# Shaping a nanobody against a helix-turn-helix protein

The target is a helix-turn-helix domain-containing protein from Actinomycetes.

Target sequence: MPADDHRVITRLEALLDERGMTLAALADATGVTVVNLSVLKNNRAKAIRFSTLTAICDALACEPGDVLVLG

Starting nanobody, numbered sequentially along the chain: QVQLQESGGGSVQAGGSLTLSCAASGYTYSIRLSGWFRQAPGKENEGVAAITVRAGVTTYADSVKGRFTISRDNAKDTVYLRMNSLKPEDTAIYYCASATKGPLSPDSLDYWGQGTQVTVSS

A model of the two together, with the target as the first chain:
Amino acid sequence: MPADDHRVITRLEALLDERGMTLAALADATGVTVVNLSVLKNNRAKAIRFSTLTAICDALACEPGDVLVLG
Amino acid sequence: QVQLQESGGGSVQAGGSLTLSCAASGYTYSIRLSGWFRQAPGKENEGVAAITVRAGVTTYADSVKGRFTISRDNAKDTVYLRMNSLKPEDTAIYYCASATKGPLSPDSLDYWGQGTQVTVSS
Repeated sequence: MPADDHRVITRLEALLDERGMTLAALADATGVTVVNLSVLKNNRAKAIRFSTLTAICDALACEPGDVLVLG
Repeated sequence: QVQLQESGGGSVQAGGSLTLSCAASGYTYSIRLSGWFRQAPGKENEGVAAITVRAGVTTYADSVKGRFTISRDNAKDTVYLRMNSLKPEDTAIYYCASATKGPLSPDSLDYWGQGTQVTVSS
């Protein structure tokens, strides 16, 4: 599986800034570790579970298309 | 097609408490964010508090932190603002508002109530 062959990037840092929310607060709200969220925020993740994406969207009041874009 | 109805406003002495309620009706399925804004005479609209519907994440204006608490009863589609330690500068018309998504700002909110007056006398 060519896990690195993609152009998906996240807008997670921008969304956190717009909400005035820290990564730690998002971790508390989603149940996802700060480490895993940092990997995602810094565009180092190779995949995201739909359950993780849902939790992020619920915490940030947004849609998956607000979180993920193509670079 | 979403209607918001505020209640619980009134007059109170400084240091007192009030709880505002906002009941939503209609097609509320898309609402993800609920909150309270206020406008005092001659001032701009100010965001007071917000809560995300599903995750329950709350945010507050610095001017009300520690004194006001927002909460939501999702079964009743009702959001509350418990206001303690009220000050004369809290006097304003308080508006319930909701949105399909963030951020928390007047420009991003889709539905507004009619407003309820809160008056705090010294």

All structures and effects described here are computed predictions, judged at the binding interface, rather than measurements.

## CDR2 and CDR3 around target Arg19 and Ala61

What does T52Y do in the nanobody's CDR2? It brings a predicted gain and becomes the reference, the design to beat. The starting nanobody has no reliable docking position, whereas Tyr52 now rests against target Arg19, Met21, Leu60 and Ala61. Its broad ring plausibly suits this largely nonpolar patch.

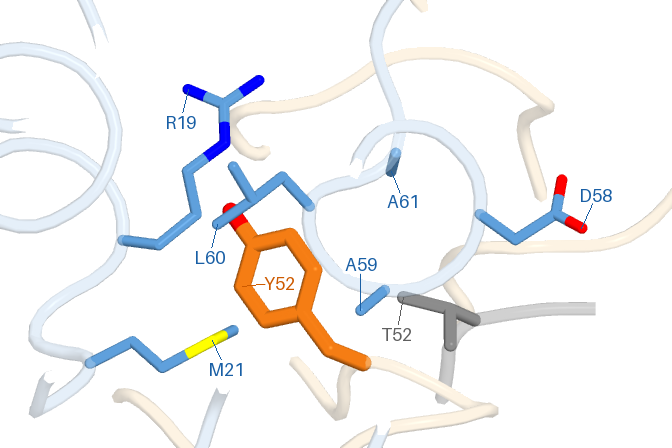
T52Y beside target Arg19, Met21, Leu60 and Ala61, with the old side chain gray, the new one orange and target residues blue. Here and below, any dashes link polar atoms that lie close in one sampled model; a bond that most other predictions lack is treated as absent in the text.

How does G102W fare in CDR3? The result is a large predicted loss, with no dependable pose. The backbone of Gly102 had hydrogen-bonded to target Arg19 and to the backbone of Ala61. With Tyr52 already against both residues, there may be no room for another ring.

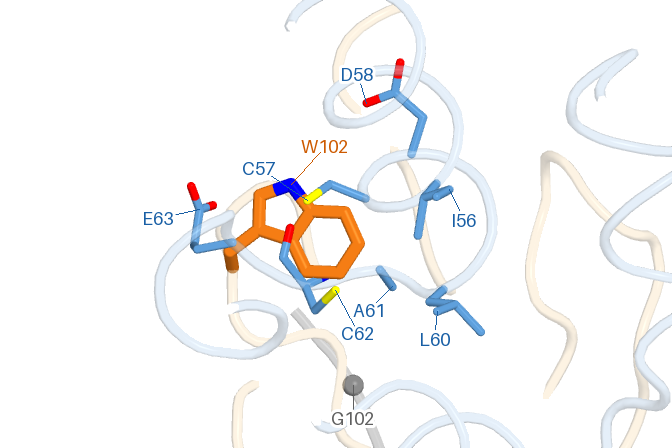
G102W overlaid on the earlier pose, near target Leu60, Ala61 and Cys62.

What about the smaller ring of G102F? This too is a large predicted loss. The model cannot place the nanobody with confidence, which fits the same crowding around the glycine's hydrogen bonds.

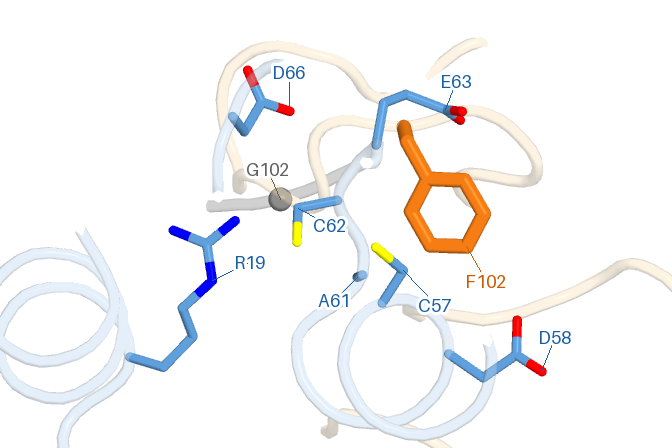
G102F overlaid on the earlier pose, near target Arg19, Ala61 and Cys62.

## The loops facing target Glu63

What happens with T100R, also in CDR3? A predicted gain makes it the new reference. Thr100 only grazed target Ala61 and Cys62, but the longer, positively charged arginine reaches a salt bridge with Glu63.

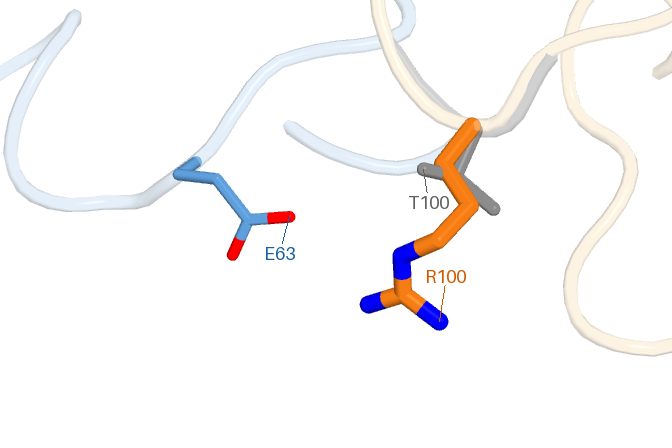
T100R with target Glu63.

How does Y52L/K101N/P103L, spanning CDR2 and CDR3, compare? The prediction is essentially unchanged, so the reference stays. Leu52 keeps only target Arg19 from the tyrosine's patch. Asn101 trades the lysine's salt bridge with Asp66 for packing along Ala61 to Glu63 and hydrogen bonds to Glu63 and the Cys62 backbone. Leu103 settles against Glu18 and Arg19, which proline merely brushed. These effects may cancel.

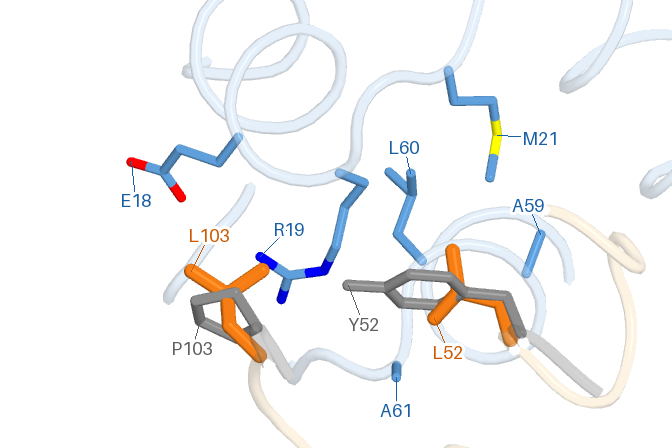
Y52L and P103L near target Glu18, Arg19, Met21 and Ala61.

What comes of R32H/V57I/R100A/G102P, across all three loops? A large predicted loss follows, and the pose becomes uncertain. In CDR1, Arg32 had formed salt bridges with target Asp58 and Glu63, while in CDR2 Val57 touched Met21. Both arginines go, and proline restricts the backbone at 102, so no single change can be blamed.

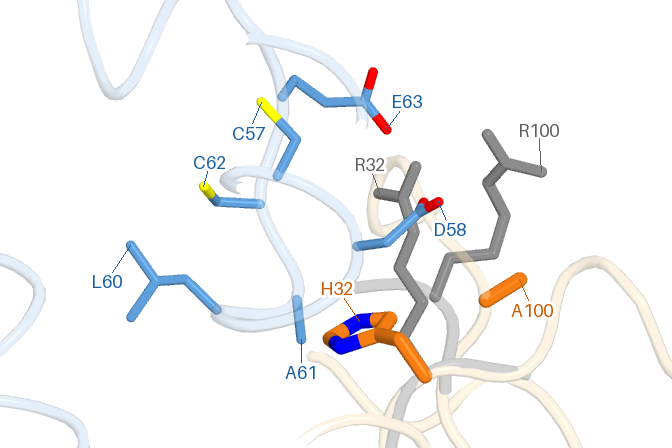
R32H and R100A overlaid on the earlier pose, near target Asp58 and Glu63.

And V57W/K101N? The pair gives a predicted gain and is carried forward. Where Val57 met only target Met21, Trp57 covers Gly20, Met21 and Ala25 and hydrogen-bonds to the Gly20 backbone. Asn101 again exchanges Asp66 for the Ala61 to Glu63 stretch, and binder Ala55 shifts from Met21 to Ala59. Either change, or both, could be responsible.

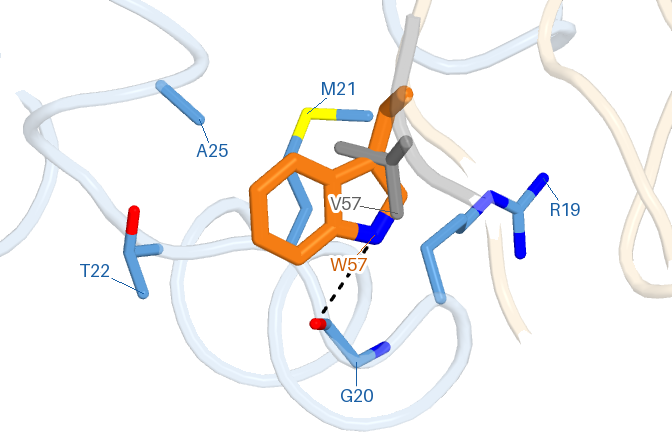
V57W beside target Gly20, Met21 and Ala25.

Does R32K, which keeps the charge, make a difference? It causes a large predicted loss. Lys32 retains the salt bridge to target Glu63 and the hydrogen bond to the Cys62 backbone, but drops the salt bridge to Asp58. Asn101 also loses its contacts with Ala61 and Glu63, suggesting that in this design the arginine supports the neighboring loop.

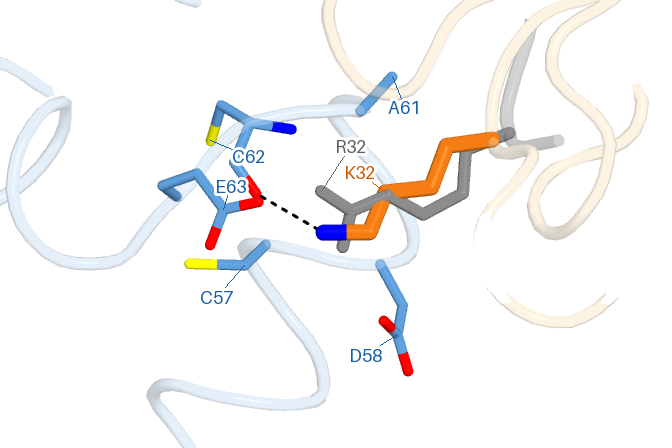
R32K near target Asp58, Cys62 and Glu63.

## Target Arg19 to Ala25 and the surrounding surface

What if Y52T restores the original threonine? That is a large predicted loss, leaving no convincing pose. Tyr52 had been lying against target Arg19, Leu60 and Ala61, and the small threonine probably leaves that space unfilled.

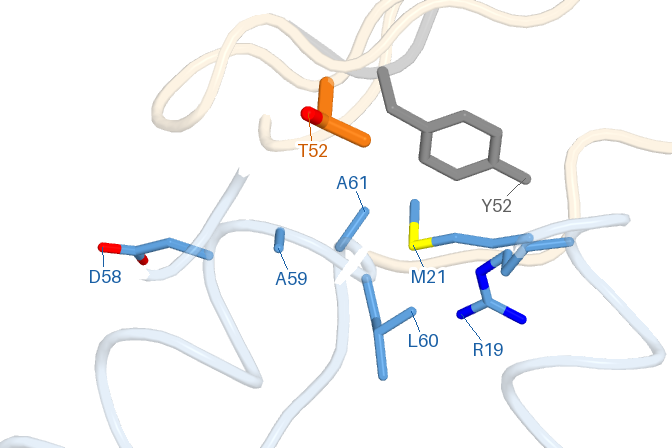
Y52T near target Arg19, Leu60 and Ala61.

Where does W57F/R100N lead? It leads to a predicted loss. Phe57 covers the same target residues as tryptophan but lacks the ring NH to hydrogen-bond with Gly20. Asn100 gives up the Glu63 salt bridge and hardly reaches the target. A new bond from Arg32 to the backbone of target Cys57 apparently does not compensate.

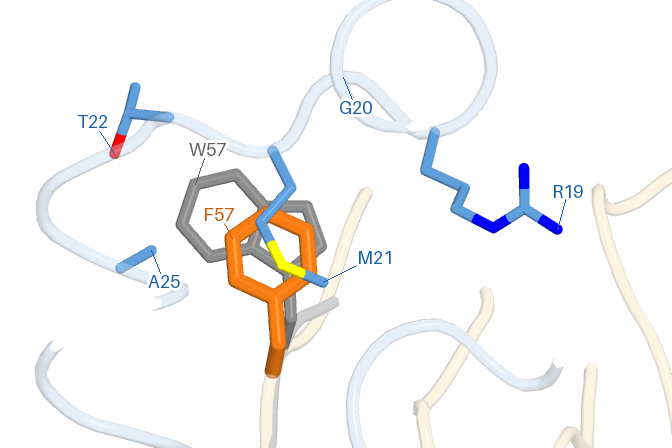
W57F beside target Gly20, Met21 and Ala25.

How does G102W behave on the current reference? Once more there is a large predicted loss and no trustworthy pose. Gly102 was still bonded to target Arg19 and Ala61, and Tyr52 still occupies the adjacent space.

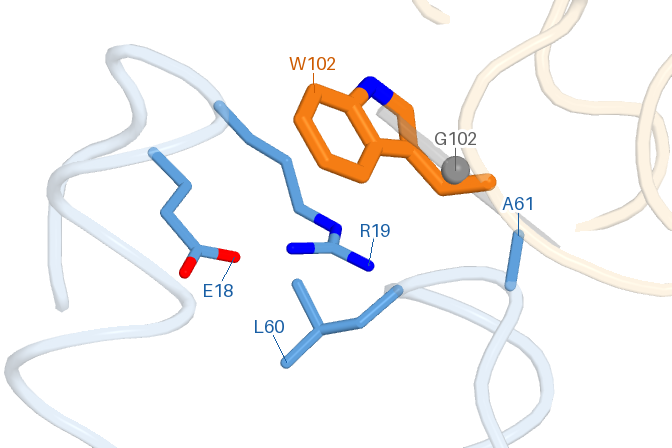
G102W near target Glu18, Arg19 and Ala61.

What does D107P do, further along CDR3? The model returns a large predicted loss and cannot settle on a pose. Asp107 had no lasting contact with the target, so the contacts do not explain this result.

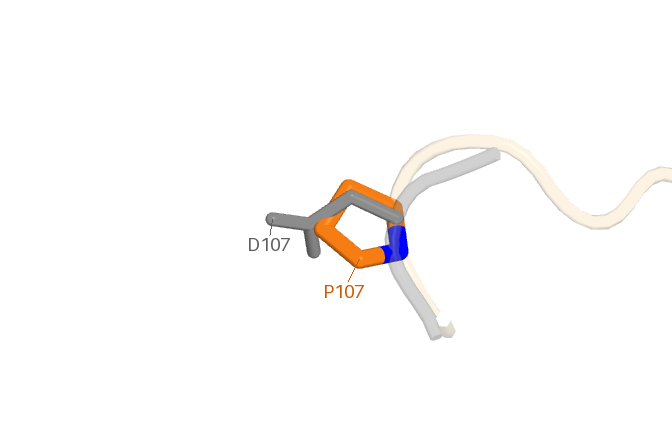
D107P, with no target residue close enough to be drawn.

What about Y52T/G102W/D107P/L109M together? They yield a predicted gain and become the reference, although three of them were large losses alone. Trp102 now leans on target Arg19, replacing the glycine's hydrogen bond there, and keeps the backbone bond to Ala61. Thr52 leaves the tyrosine's patch to touch Ala59 and hydrogen-bond to its backbone. Trp57 adds Arg19, while Arg32 loses its Asp58 packing and Cys62 bond, and binder Arg54 its salt bridge to Asp58.

The likely explanation is that positions 52 and 102 share room for one large ring. CDR3 residues Pro107 and Met109 make no steady target contact, and their contribution is unresolved.

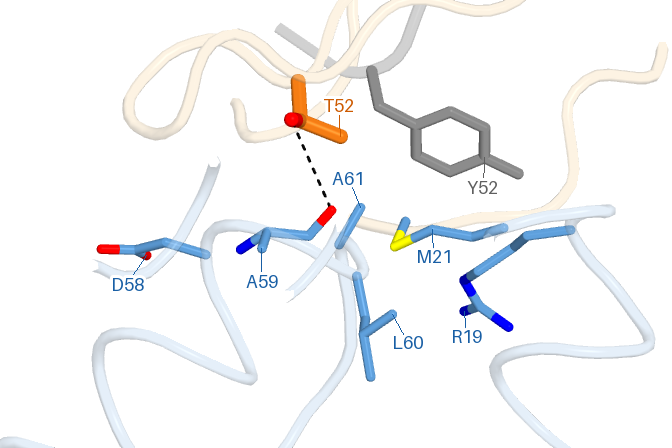
Y52T near target Arg19, Ala59 and Ala61.

## CDR1, CDR2 and the helix carrying target Asp58

How does L33F/R54T/A55P turn out? It is a large predicted loss, without a credible pose. Leu33 in CDR1 only skimmed target Ala61. In CDR2, Arg54 lay against Asp58, and Ala55 against Ala29, Asp58 and Ala59. Proline might distort this snug turn, but the three changes cannot be separated.

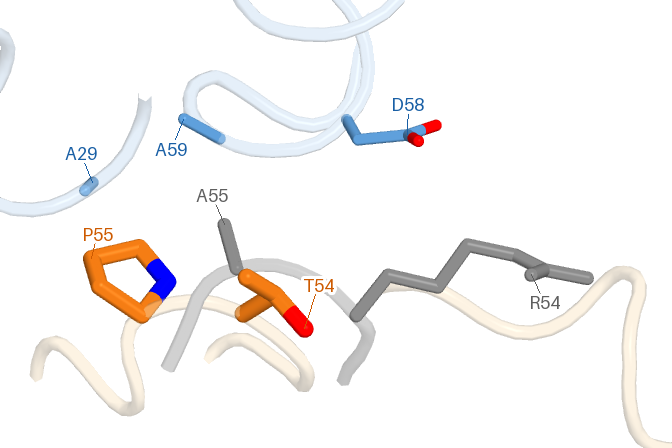
R54T and A55P near target Ala29, Asp58 and Ala59.

What does A55W do by itself? It produces a large predicted loss, and the docking again becomes unreliable. Alanine's methyl group sat close to target Ala29, Asp58 and Ala59, a niche that seems poorly suited to bulk.

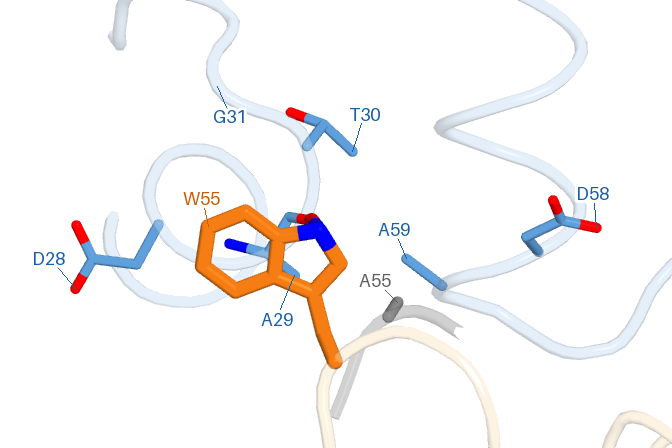
A55W near target Ala29, Asp58 and Ala59.

And R32K/S34A/L104F, in CDR1 and CDR3? A predicted gain makes this the reference. Lys32 gives up the salt bridge to target Asp58, keeps the one to Glu63 and touches Cys62 as well as Ala61. Neither 34 nor 104 has a steady target contact before or after, so they may act through loop shape. The contacts do not explain the gain, but lysine is evidently tolerated in this setting.

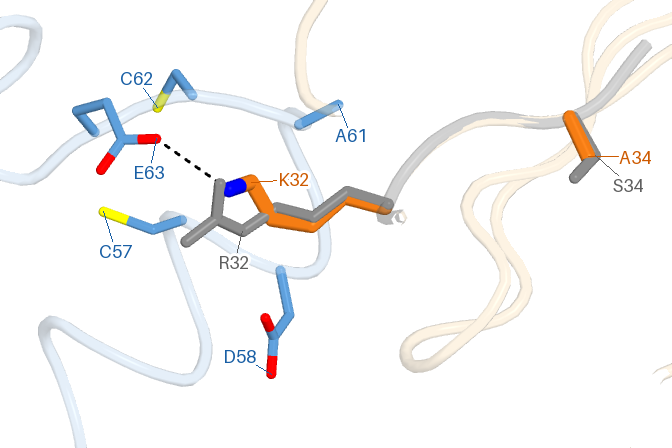
R32K and S34A, with target Asp58, Ala61, Cys62 and Glu63.

## Across the Arg19 and Glu63 sites

What follows from R100L/W102D? The outcome is a large predicted loss with no well-defined pose. Leucine cannot replace the salt bridge to target Glu63. Aspartate might seem a partner for Arg19, but it removes the ring that lay there and adds negative charge near an acidic stretch.

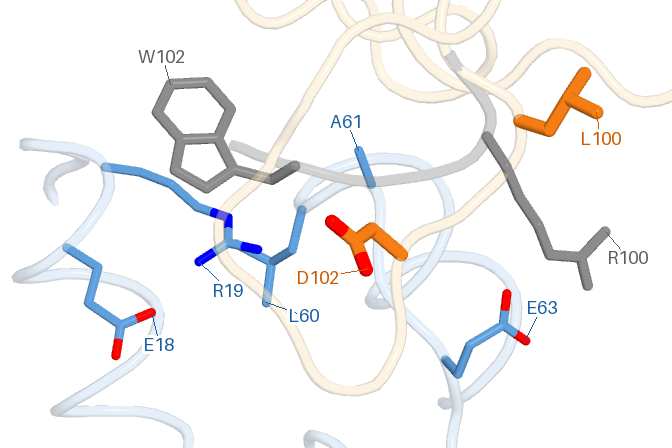
R100L and W102D overlaid on the earlier pose, near target Arg19, Ala61 and Glu63.

How does CDR2 respond to R54Y/A55Y/W57I? It shows a large predicted loss. Tyr54 still meets target Asp58, and Tyr55 spreads further, onto Ala29, Thr30 and the target's own Ala55. Ile57 keeps Met21 but trades Arg19 for Ala29 and Ala59, and Thr52 loses its hold on Ala59 entirely. The added bulk may push the loop out of place.

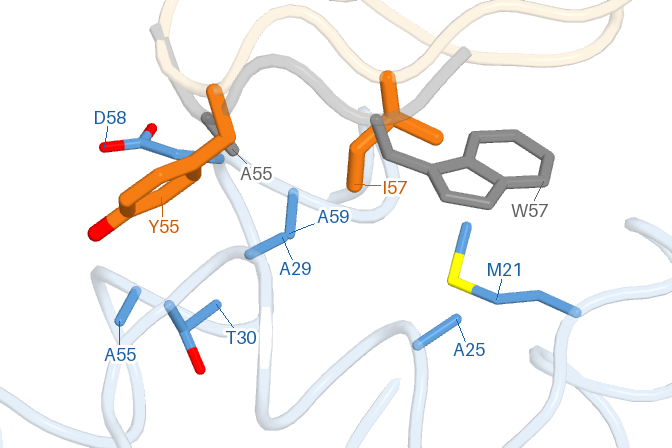
A55Y and W57I near target Met21, Ala29, Thr30 and Ala59.

What if K32R/W57V/W102G restores three starting residues? This gives a large predicted loss. Arg32 keeps the salt bridge to target Glu63 and Gly102 the backbone bond to Ala61, but neither Val57 nor Gly102 reaches Arg19. Thr52 also lets go of Ala59, and Asn101 loses its Cys62 hydrogen bond, suggesting that the tryptophans help seat both loops.

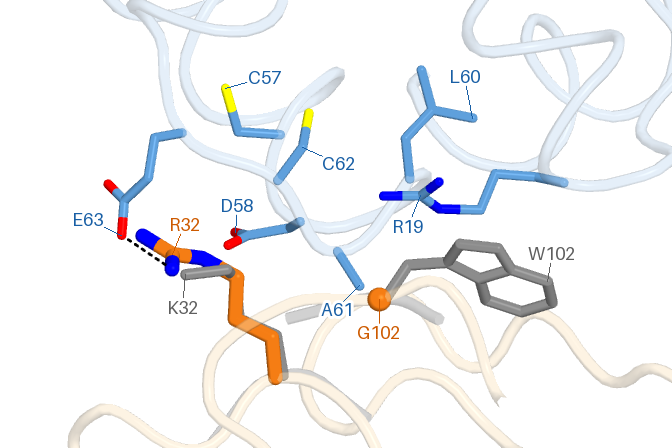
K32R and W102G near target Arg19, Ala61 and Glu63.

## What this target wants from a binder

The best design comes from the R32K/S34A/L104F round. It is a large predicted gain over the start, has a confidently modelled interface, and carries R32K/S34A/V57W/T100R/K101N/W102's parent change G102W, along with L104F/D107P/L109M.

Final sequence: QVQLQESGGGSVQAGGSLTLSCAASGYTYSIKLAGWFRQAPGKENEGVAAITVRAGWTTYADSVKGRFTISRDNAKDTVYLRMNSLKPEDTAIYYCASARNWPFSPPSMDYWGQGTQVTVSS

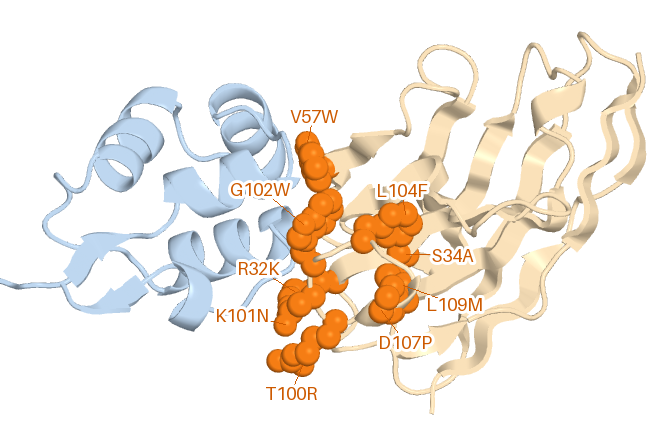
The final complex, with the target pale blue, the nanobody pale orange and side chains that differ from the start as orange spheres.

The predictions favor positive charge around target Glu63, supplied by binder Lys32 and Arg100. They also favor hydrogen bonds to the backbone from Ala59 to Cys62, made by Thr52, the Trp102 backbone and Asn101, which bonds to Glu63 too. Target Arg19 and Met21 suit broad aromatic cover, from Trp57 on both and Trp102 on Arg19. Beside target Asp58 and Ala59, a small Ala55 is preferred, with Arg54 resting on Asp58.

The predictions argue against bulk at binder position 55, against removing the charge at 100, and against large rings at both 52 and 102 or at neither. They also show that changes depend on their company: several that lose alone belong to the best design.